Edits to a minibinder against a DUF1048 domain-containing protein

The target was a DUF1048 domain-containing protein from Bacillota.

Target sequence: MNFWEKITGSDMTKEMKTFESRAKKLPADYQTAWKQINANLWPHSDFTGRNLMPILDGVLGLLEETAADGQRVQEVLGDDIKGFCSALAGEEGAKVLSRQVARAAQQ

Starting binder sequence: MTKEEVMQEVKKEMYEAGLGSEPESYLITFYLVRGAQVILEEANSPEEALQLYKEALDEWPDYFKDEDLKLTEEKRQKAIQIYEENLKKLNQ

This is the structural model for those sequences.
């Protein structure tokens, strides 16, 4: 058995390809934000990667819904993407995301 | 430094080296770090850890066949360099 087969979640590669396909359909300003989110979120991944895939999925879903509503990406993510990503990577990341979904729905 | 401290330095340096500056390239860096961590947990010495890491990287093309997950020779050598330099810090 190949070393990488033993230690990887093979589903992570498939999940990331799906995320990239979804992200490519976003408006340009949202695609830029998606790149910034990845740059600031991956350094917070644990060594198993289990914490990151649901977070990326949730953030991408938020971007998709708010872009479809015609909102500007800064209105959804704010001015501090690094801080946003740090909060998402914390133990209360699901609450952070739920709060942003509620905020976007009120616009 | 402990194994945990060494691995935190390895992780930091690999992400800073630009090995994962694209979303799919971040997956490359993630796997490079995870492989180094698993090997360090099981190796009996820093020398063995480095040798096992090099052997694991030789298997990379046999498993990661996607063009977007190709590990270039430049990135391979940089990952090895970062690992080797930080392995020297064990028990210091």
């Amino acid at each position: 058995m190949n070393f990488w087969e033993k230690i990887t979640g093979s589903d992570m590669t498939k999940e990331m390809k799906t995320f990239e396909s979804r992200a490519k359909k976003l408006p340009a300003d949202y695609q830029t934000a998606w790149k910034q989110i990845n740059a600031n979120l991956w350094p917070h991944s644990d060594f198993t990667g289990r914490n990151l895939m649901p977070i990326l999925d949730g953030v991408l879903g938020l971007l998709e819904e708010t872009a479809a509503d015609g909102q500007r990406v800064q209105e959804v993510l704010g001015d501090d993407i690094k801080g946003f990503c740090s909060a998402l990577a914390g133990e209360e990341g699901a609450k952070v995301l739920s709060r942003q979904v509620a905020r976007a729905a009120q616009q | 430094m402990t194994k945990e401290e060494v691995m935190q330095e390895v992780k930091k340096e690999m992400y800073e080296a630009g090995l994962g500056s694209e979303p799919e390239s971040y997956l490359i860096t993630f796997y490079l770090v995870r492989g180094a961590q698993v090997i360090l947990e099981e190796a009996n010495s820093p020398e063995e850890a480095l040798q096992l890491y090099k052997e694991a990287l030789d298997e990379w093309p046999d498993y990661f066949k996607d063009e977007d997950l190709k590990l270039t020779e430049e990135k391979r050598q940089k990952a090895i360099q970062i690992y080797e330099e930080n392995l020297k810090k064990l028990n210091q």

All structures and binding outcomes here were estimated by computation, and none was measured.

1. The first candidate carried E24Y and N86D. Binder Glu24, in helix 2, lay against target Glu20, while Asn86 in helix 4 had no lasting contact. The edits were predicted to make it bind better, and it became the incumbent. Tyr24 touched target Lys17 as well as Glu20, and binder Tyr31 gained a hydrogen bond to the target's Thr13 backbone. The extra packing may have helped, though a contribution from Asp86, still off the interface, could not be excluded.

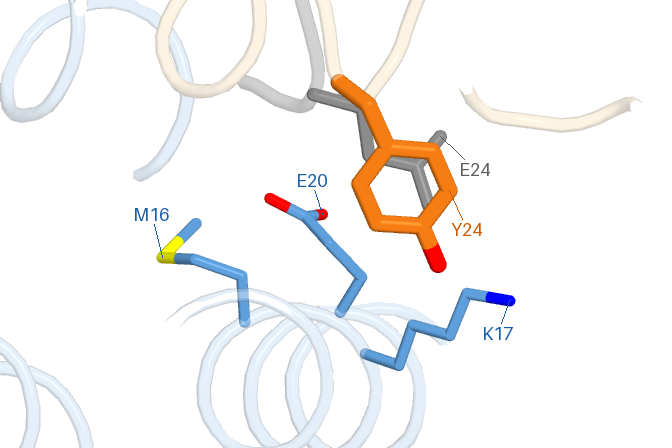
E24Y near target Met16, Lys17 and Glu20, with the old side chain gray, the new one orange and target residues blue. In every panel, a dashed line is a polar contact in that particular model; a bond that most other predictions lack is treated as absent in the text.

2. Next came F30Y and D68E. Phe30 in helix 2 touched target Met12, Trp42, Phe47, Thr48 and Gly49, and loop residue Asp68 formed a salt bridge with target Lys17. The variant was predicted to bind about as strongly as the incumbent, which stayed. Tyr30 kept only Met12 and Trp42, and Glu68 lost the bridge, suggesting that the missing contacts were dispensable.

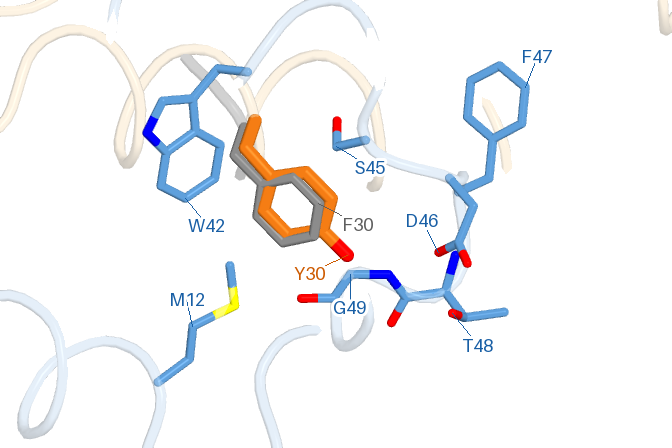
F30Y beside target Met12, Trp42 and Phe47.

3. This candidate combined Y24D, R34W and F64Y. Tyr24 touched target Lys17 and Glu20. Arg34 in helix 2 lay against target Ile7 and Phe47 and hydrogen-bonded to the Thr48 backbone, while loop residue Phe64 met target Trp4 and Thr8. With these edits the modelled complex weakened, so they were dropped. Trp34 kept only Ile7, Asp24 and Tyr64 merely grazed the target, and the Asp68 salt bridge disappeared. Any of these losses could have contributed.

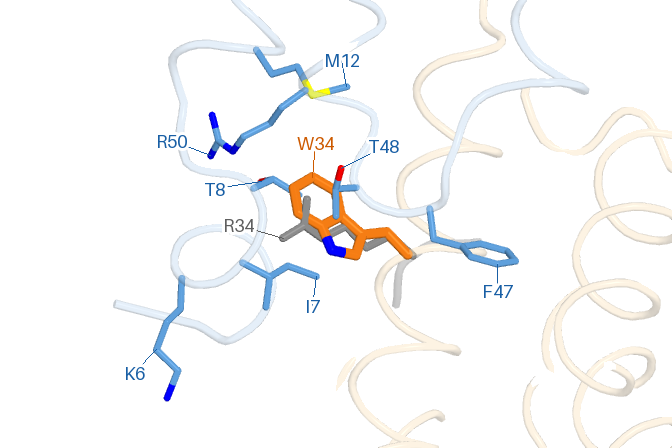
R34W near target Ile7, Phe47 and Thr48.

4. P23I, V38M and F64K came together. In helix 2, Pro23 touched target Glu20 and Val38 touched target Ile7; Phe64 rested on target Trp4 and Thr8. Predicted binding held, leaving the incumbent in place. Ile23 and Met38 kept the same partners, while Lys64 only brushed target Glu5. An aromatic ring at 64 was apparently not essential.

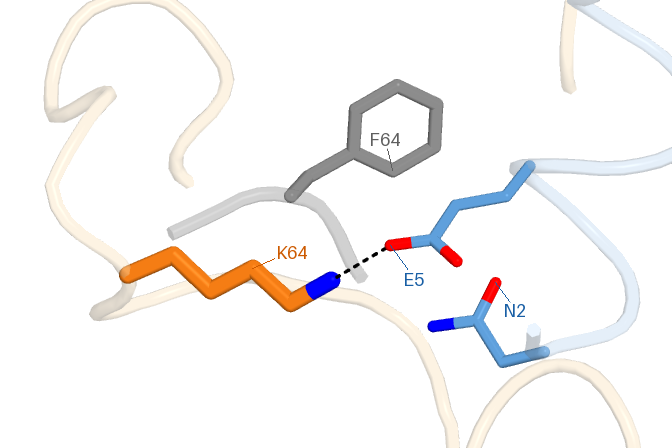
F64K near target Asn2 and Glu5, with the old binder laid onto the new pose.

5. The edits were Y24E, R34L and L57Y. Tyr24 contacted target Lys17 and Glu20, Arg34 contacted target Ile7, Phe47 and Thr48, and Leu57 in helix 3 sat against target Trp4. They were predicted to make binding far worse and were discarded. No reliable bound arrangement emerged, so the contacts offered no explanation. Losing arginine's polar tip or crowding Trp4 with tyrosine were both possible causes.

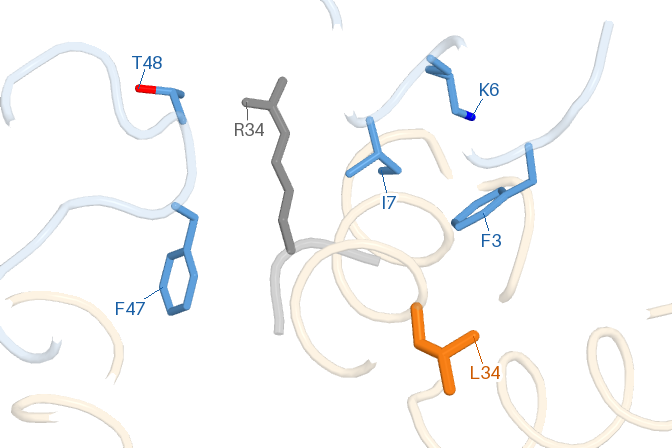
R34L near target Ile7, Phe47 and Thr48, with the variant laid onto the earlier design's pose.

6. F30Y was paired with Y83F. Phe30 touched target Met12, Trp42 and the Phe47 to Gly49 stretch; Tyr83 in helix 4 had no regular partner on the target. The variant's expected binding roughly matched the incumbent's, and it was not kept. Tyr30 retained Met12, Trp42 and Gly49, and Phe83 stayed off the interface. The added hydroxyl at 30 again seemed tolerated.

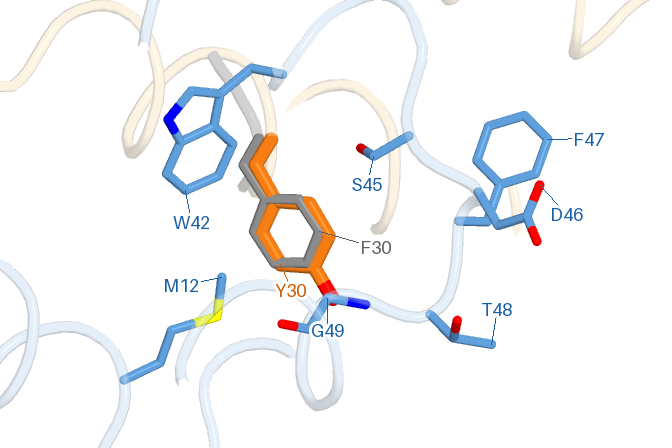
F30Y with target Met12, Trp42, Phe47 and Gly49.

7. F30R alone replaced the ring lying among target Met12, Trp42, Phe47, Thr48 and Gly49. Owing to this edit, the predicted complex weakened, and Phe30 stayed. Arg30 touched Met12, Trp42 and Thr48 and hydrogen-bonded to the Thr48 backbone. However, binder Lys11 lost its packing on target Pro43, and Tyr31 lost its bond to target Thr13. A long, charged side chain probably suited this largely nonpolar patch poorly.

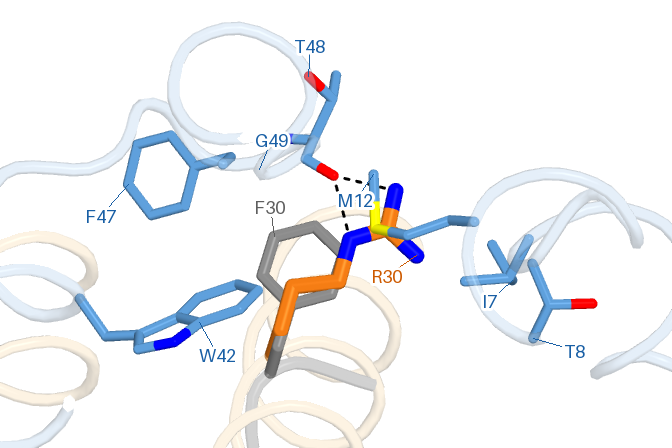
F30R among target Met12, Trp42, Phe47 and Thr48.

8. F64I and D68I changed the loop after helix 3, where Phe64 touched target Trp4 and Thr8 and Asp68 paired with target Lys17. Computed binding worsened sharply, and the candidate was dropped without yielding a dependable pose. Both positions had tolerated other replacements, so lost contacts alone seemed an insufficient explanation. The branched, hydrophobic isoleucines may have distorted the loop.

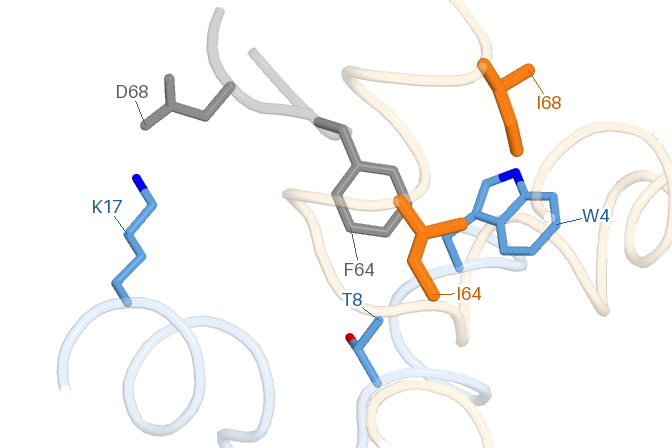
F64I and D68I near target Trp4, Thr8 and Lys17, with the variant laid onto the earlier design's pose.

9. Y26Q altered a helix 2 residue that lay against target Asn38, Ala39 and Trp42. The edit was predicted to make the binder bind better, and this candidate became the incumbent. Gln26 kept the same partners, so the contacts did not explain the gain. A slimmer, flexible, neutral amide may have fitted this partly polar surface more comfortably than a ring.

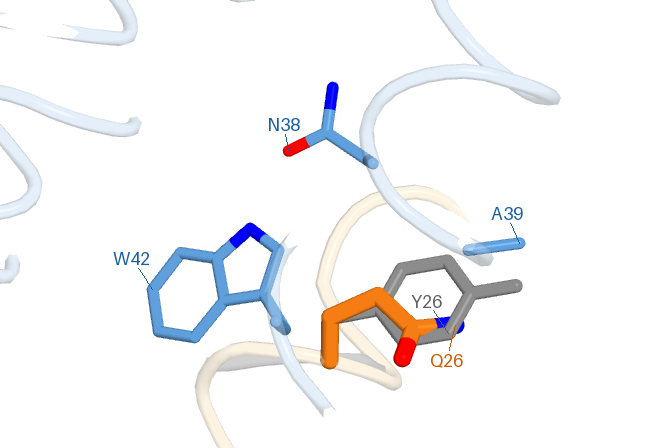
Y26Q against target Asn38, Ala39 and Trp42.

10. Q8E changed a helix 1 residue that only skimmed target Phe47. The variant was expected to bind about as strongly as the incumbent and was not adopted. Glu8 made the same glancing contact, probably too peripheral for the added charge to matter.

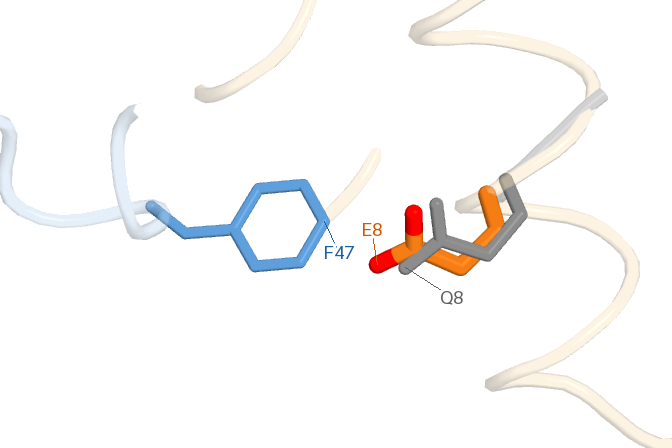
Q8E near target Phe47.

11. This candidate carried M7G and E59L. Met7 in helix 1 touched target Phe47. Glu59 in helix 3 lay against target Asn2, bonded to it through its own backbone, and also hydrogen-bonded to the target's Phe3 backbone. The modelled complex stayed about as stable, so the incumbent remained. Gly7, Val33 and Gln37 all lost touch with Phe47, while Leu59 kept the Asn2 contacts but not the Phe3 bond. Those lost interactions apparently mattered little here.

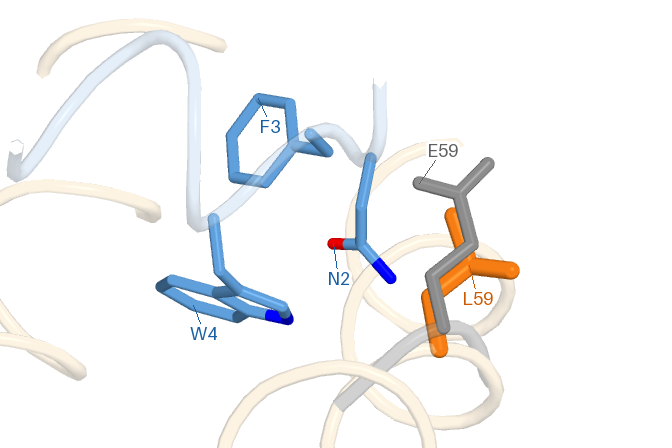
E59L near target Asn2, Phe3 and Trp4.

12. L27I, W60Y and D66G were tried together. Leu27 in helix 2 touched target Met12, Thr13, Met16 and Trp42, Trp60 in helix 3 touched target Trp4, and loop residue Asp66 formed a salt bridge with target Lys17. Predicted binding worsened, and the edits were dropped. Ile27 lost Thr13, Tyr60 still met Trp4, and Gly66 had no lasting contact. Poorer hydrophobic fit or a floppier loop could have been responsible.

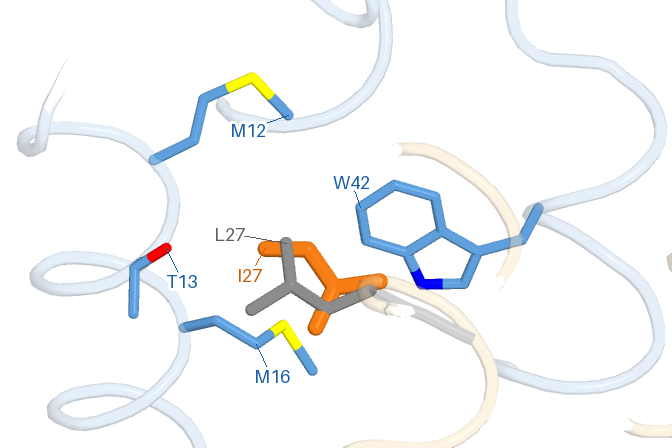
L27I among target Met12, Thr13, Met16 and Trp42.

13. V38M and D66N changed the residues touching target Ile7 and bridging to target Lys17, respectively. They made no real difference to predicted binding and were not kept. Met38 still met Ile7, while Asn66 hardly reached Lys17. The salt bridge seemed expendable, perhaps because the backbone of binder Glu67 now hydrogen-bonded to that lysine.

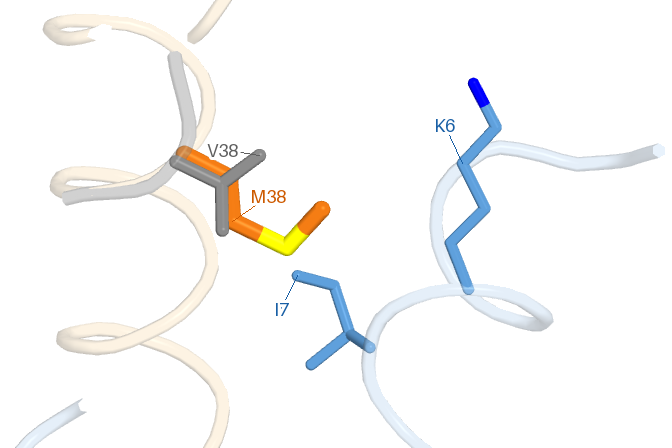
V38M near target Lys6 and Ile7.

14. The next edits were Q8E, Y24E and F30G. In the incumbent, Gln8 skimmed target Phe47, Tyr24 touched target Met16, Lys17 and Glu20, and Phe30 touched target Met12 and Trp42. The variant was predicted to bind more strongly and became the incumbent. Gly30 only grazed Phe47, Glu8 now packed against it, and Glu24 sat by Glu20 despite their like charges. Binder Pro23 gained target Lys35 and Asn38. Removing the ring may have let helix 2 settle differently, but no candidate isolated F30G.

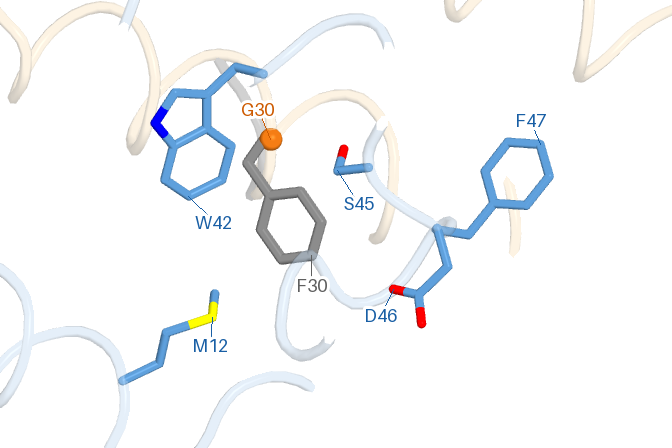
F30G near target Met12, Trp42 and Phe47.

15. Q26E came with E59A. Gln26 lay against target Asn38, Ala39 and Trp42, and Glu59 hydrogen-bonded with target Asn2 and Phe3. With these edits the computed complex weakened greatly, so the incumbent stayed. Glu26 kept its partners, Ala59 only brushed target Trp4, and Asp66 lost target Lys17. Since leucine had been tolerated at 59, partly burying a charge at 26 was a plausible cause, although alanine also lost the Asn2 contact that leucine had kept.

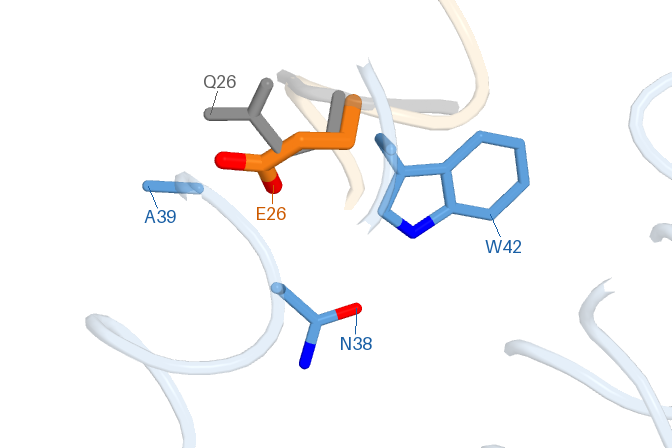
Q26E against target Asn38, Ala39 and Trp42.

16. R34K alone replaced the arginine resting against target Ile7 and Thr48. Predicted binding worsened markedly, and Arg34 stayed. Lys34 kept Ile7 but lost Thr48, and binder Asp66 no longer packed on target Lys17. Positive charge was evidently not enough. Arginine's reach and flat guanidinium group probably mattered, consistent with the setbacks in the candidates carrying tryptophan or leucine here.

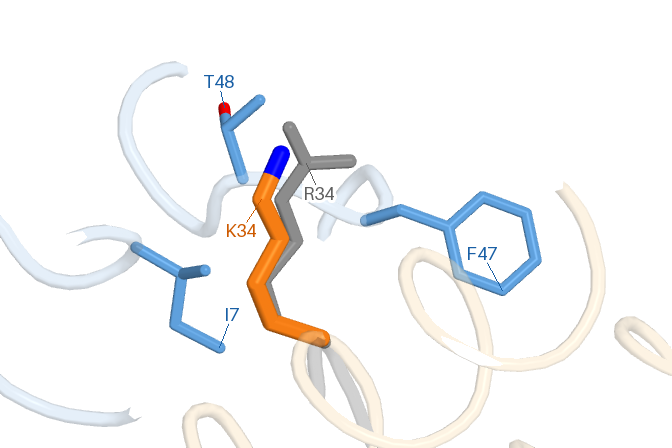
R34K near target Ile7, Phe47 and Thr48.

17. This candidate combined P23Q, G35F and D62Y. Pro23 touched target Glu20, Lys35 and Asn38. Gly35 in helix 2 lay just within reach of target Phe3, Trp4 and Ile7, and Asp62 in helix 3 grazed target Asn2. The edits were predicted to make binding far worse and were discarded. With no trustworthy pose, the cause remained uncertain, though a phenyl ring may not have fitted where glycine had been.

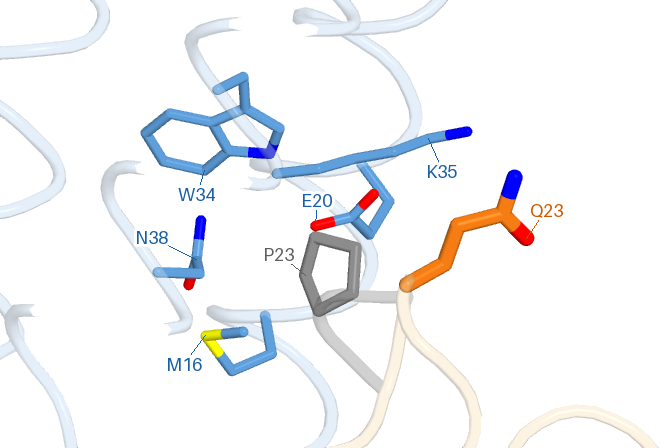
P23Q near target Glu20, Lys35 and Asn38, with the variant laid onto the earlier design's pose.

18. K75Q changed a helix 4 residue with no lasting target contact. The variant was expected to bind about as strongly as the incumbent and was not kept. Gln75 also stayed clear of the interface, which probably explained the indifference.

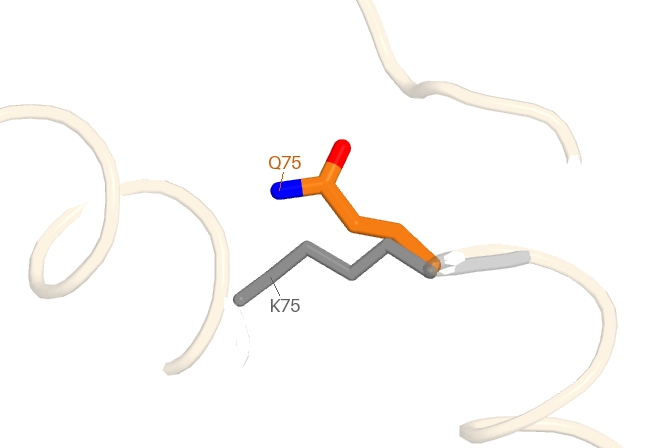
K75Q, with no target residue close enough to be drawn.

The best design overall was candidate 14, predicted to bind far better than the start and with a confidently modelled interface. It carried Q8E, Y26Q, F30G and N86D, with position 24 back to glutamate.

Final binder sequence: MTKEEVMEEVKKEMYEAGLGSEPESQLITGYLVRGAQVILEEANSPEEALQLYKEALDEWPDYFKDEDLKLTEEKRQKAIQIYEEDLKKLNQ

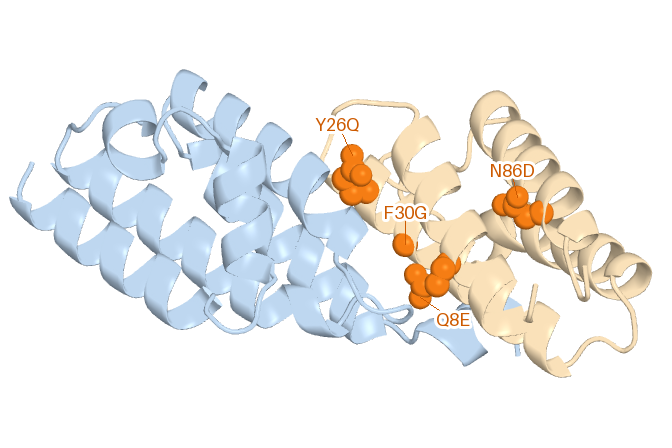
The whole final complex, with the target pale blue, the binder pale orange and side chains that differ from the start as orange spheres.

The predictions favored a binder that covered the target's exposed hydrophobic residues. Binder Ala56, Leu57, Trp60 and Tyr63 gathered around target Trp4, Ile39 met target Phe3, and Leu27 lay against target Met16 and Trp42. Helices 1 and 2 shared target Phe47, though some of that packing seemed optional.

The clearest preferences were in helix 2: arginine at 34, against target Ile7 and Thr48, and neutral glutamine rather than tyrosine at 26, against target Asn38, Ala39 and Trp42. Position 30 accepted an aromatic ring, and the best design had glycine there. Salt bridges to target Lys17 appeared negotiable, as did the side chain at 38.

The predictions argued against arginine at 30 and against even a lysine at 34. Less certainly, because these edits came in combinations, they disfavored a negative charge at 26, bulky rings at 35 or 57, and paired isoleucines at 64 and 68.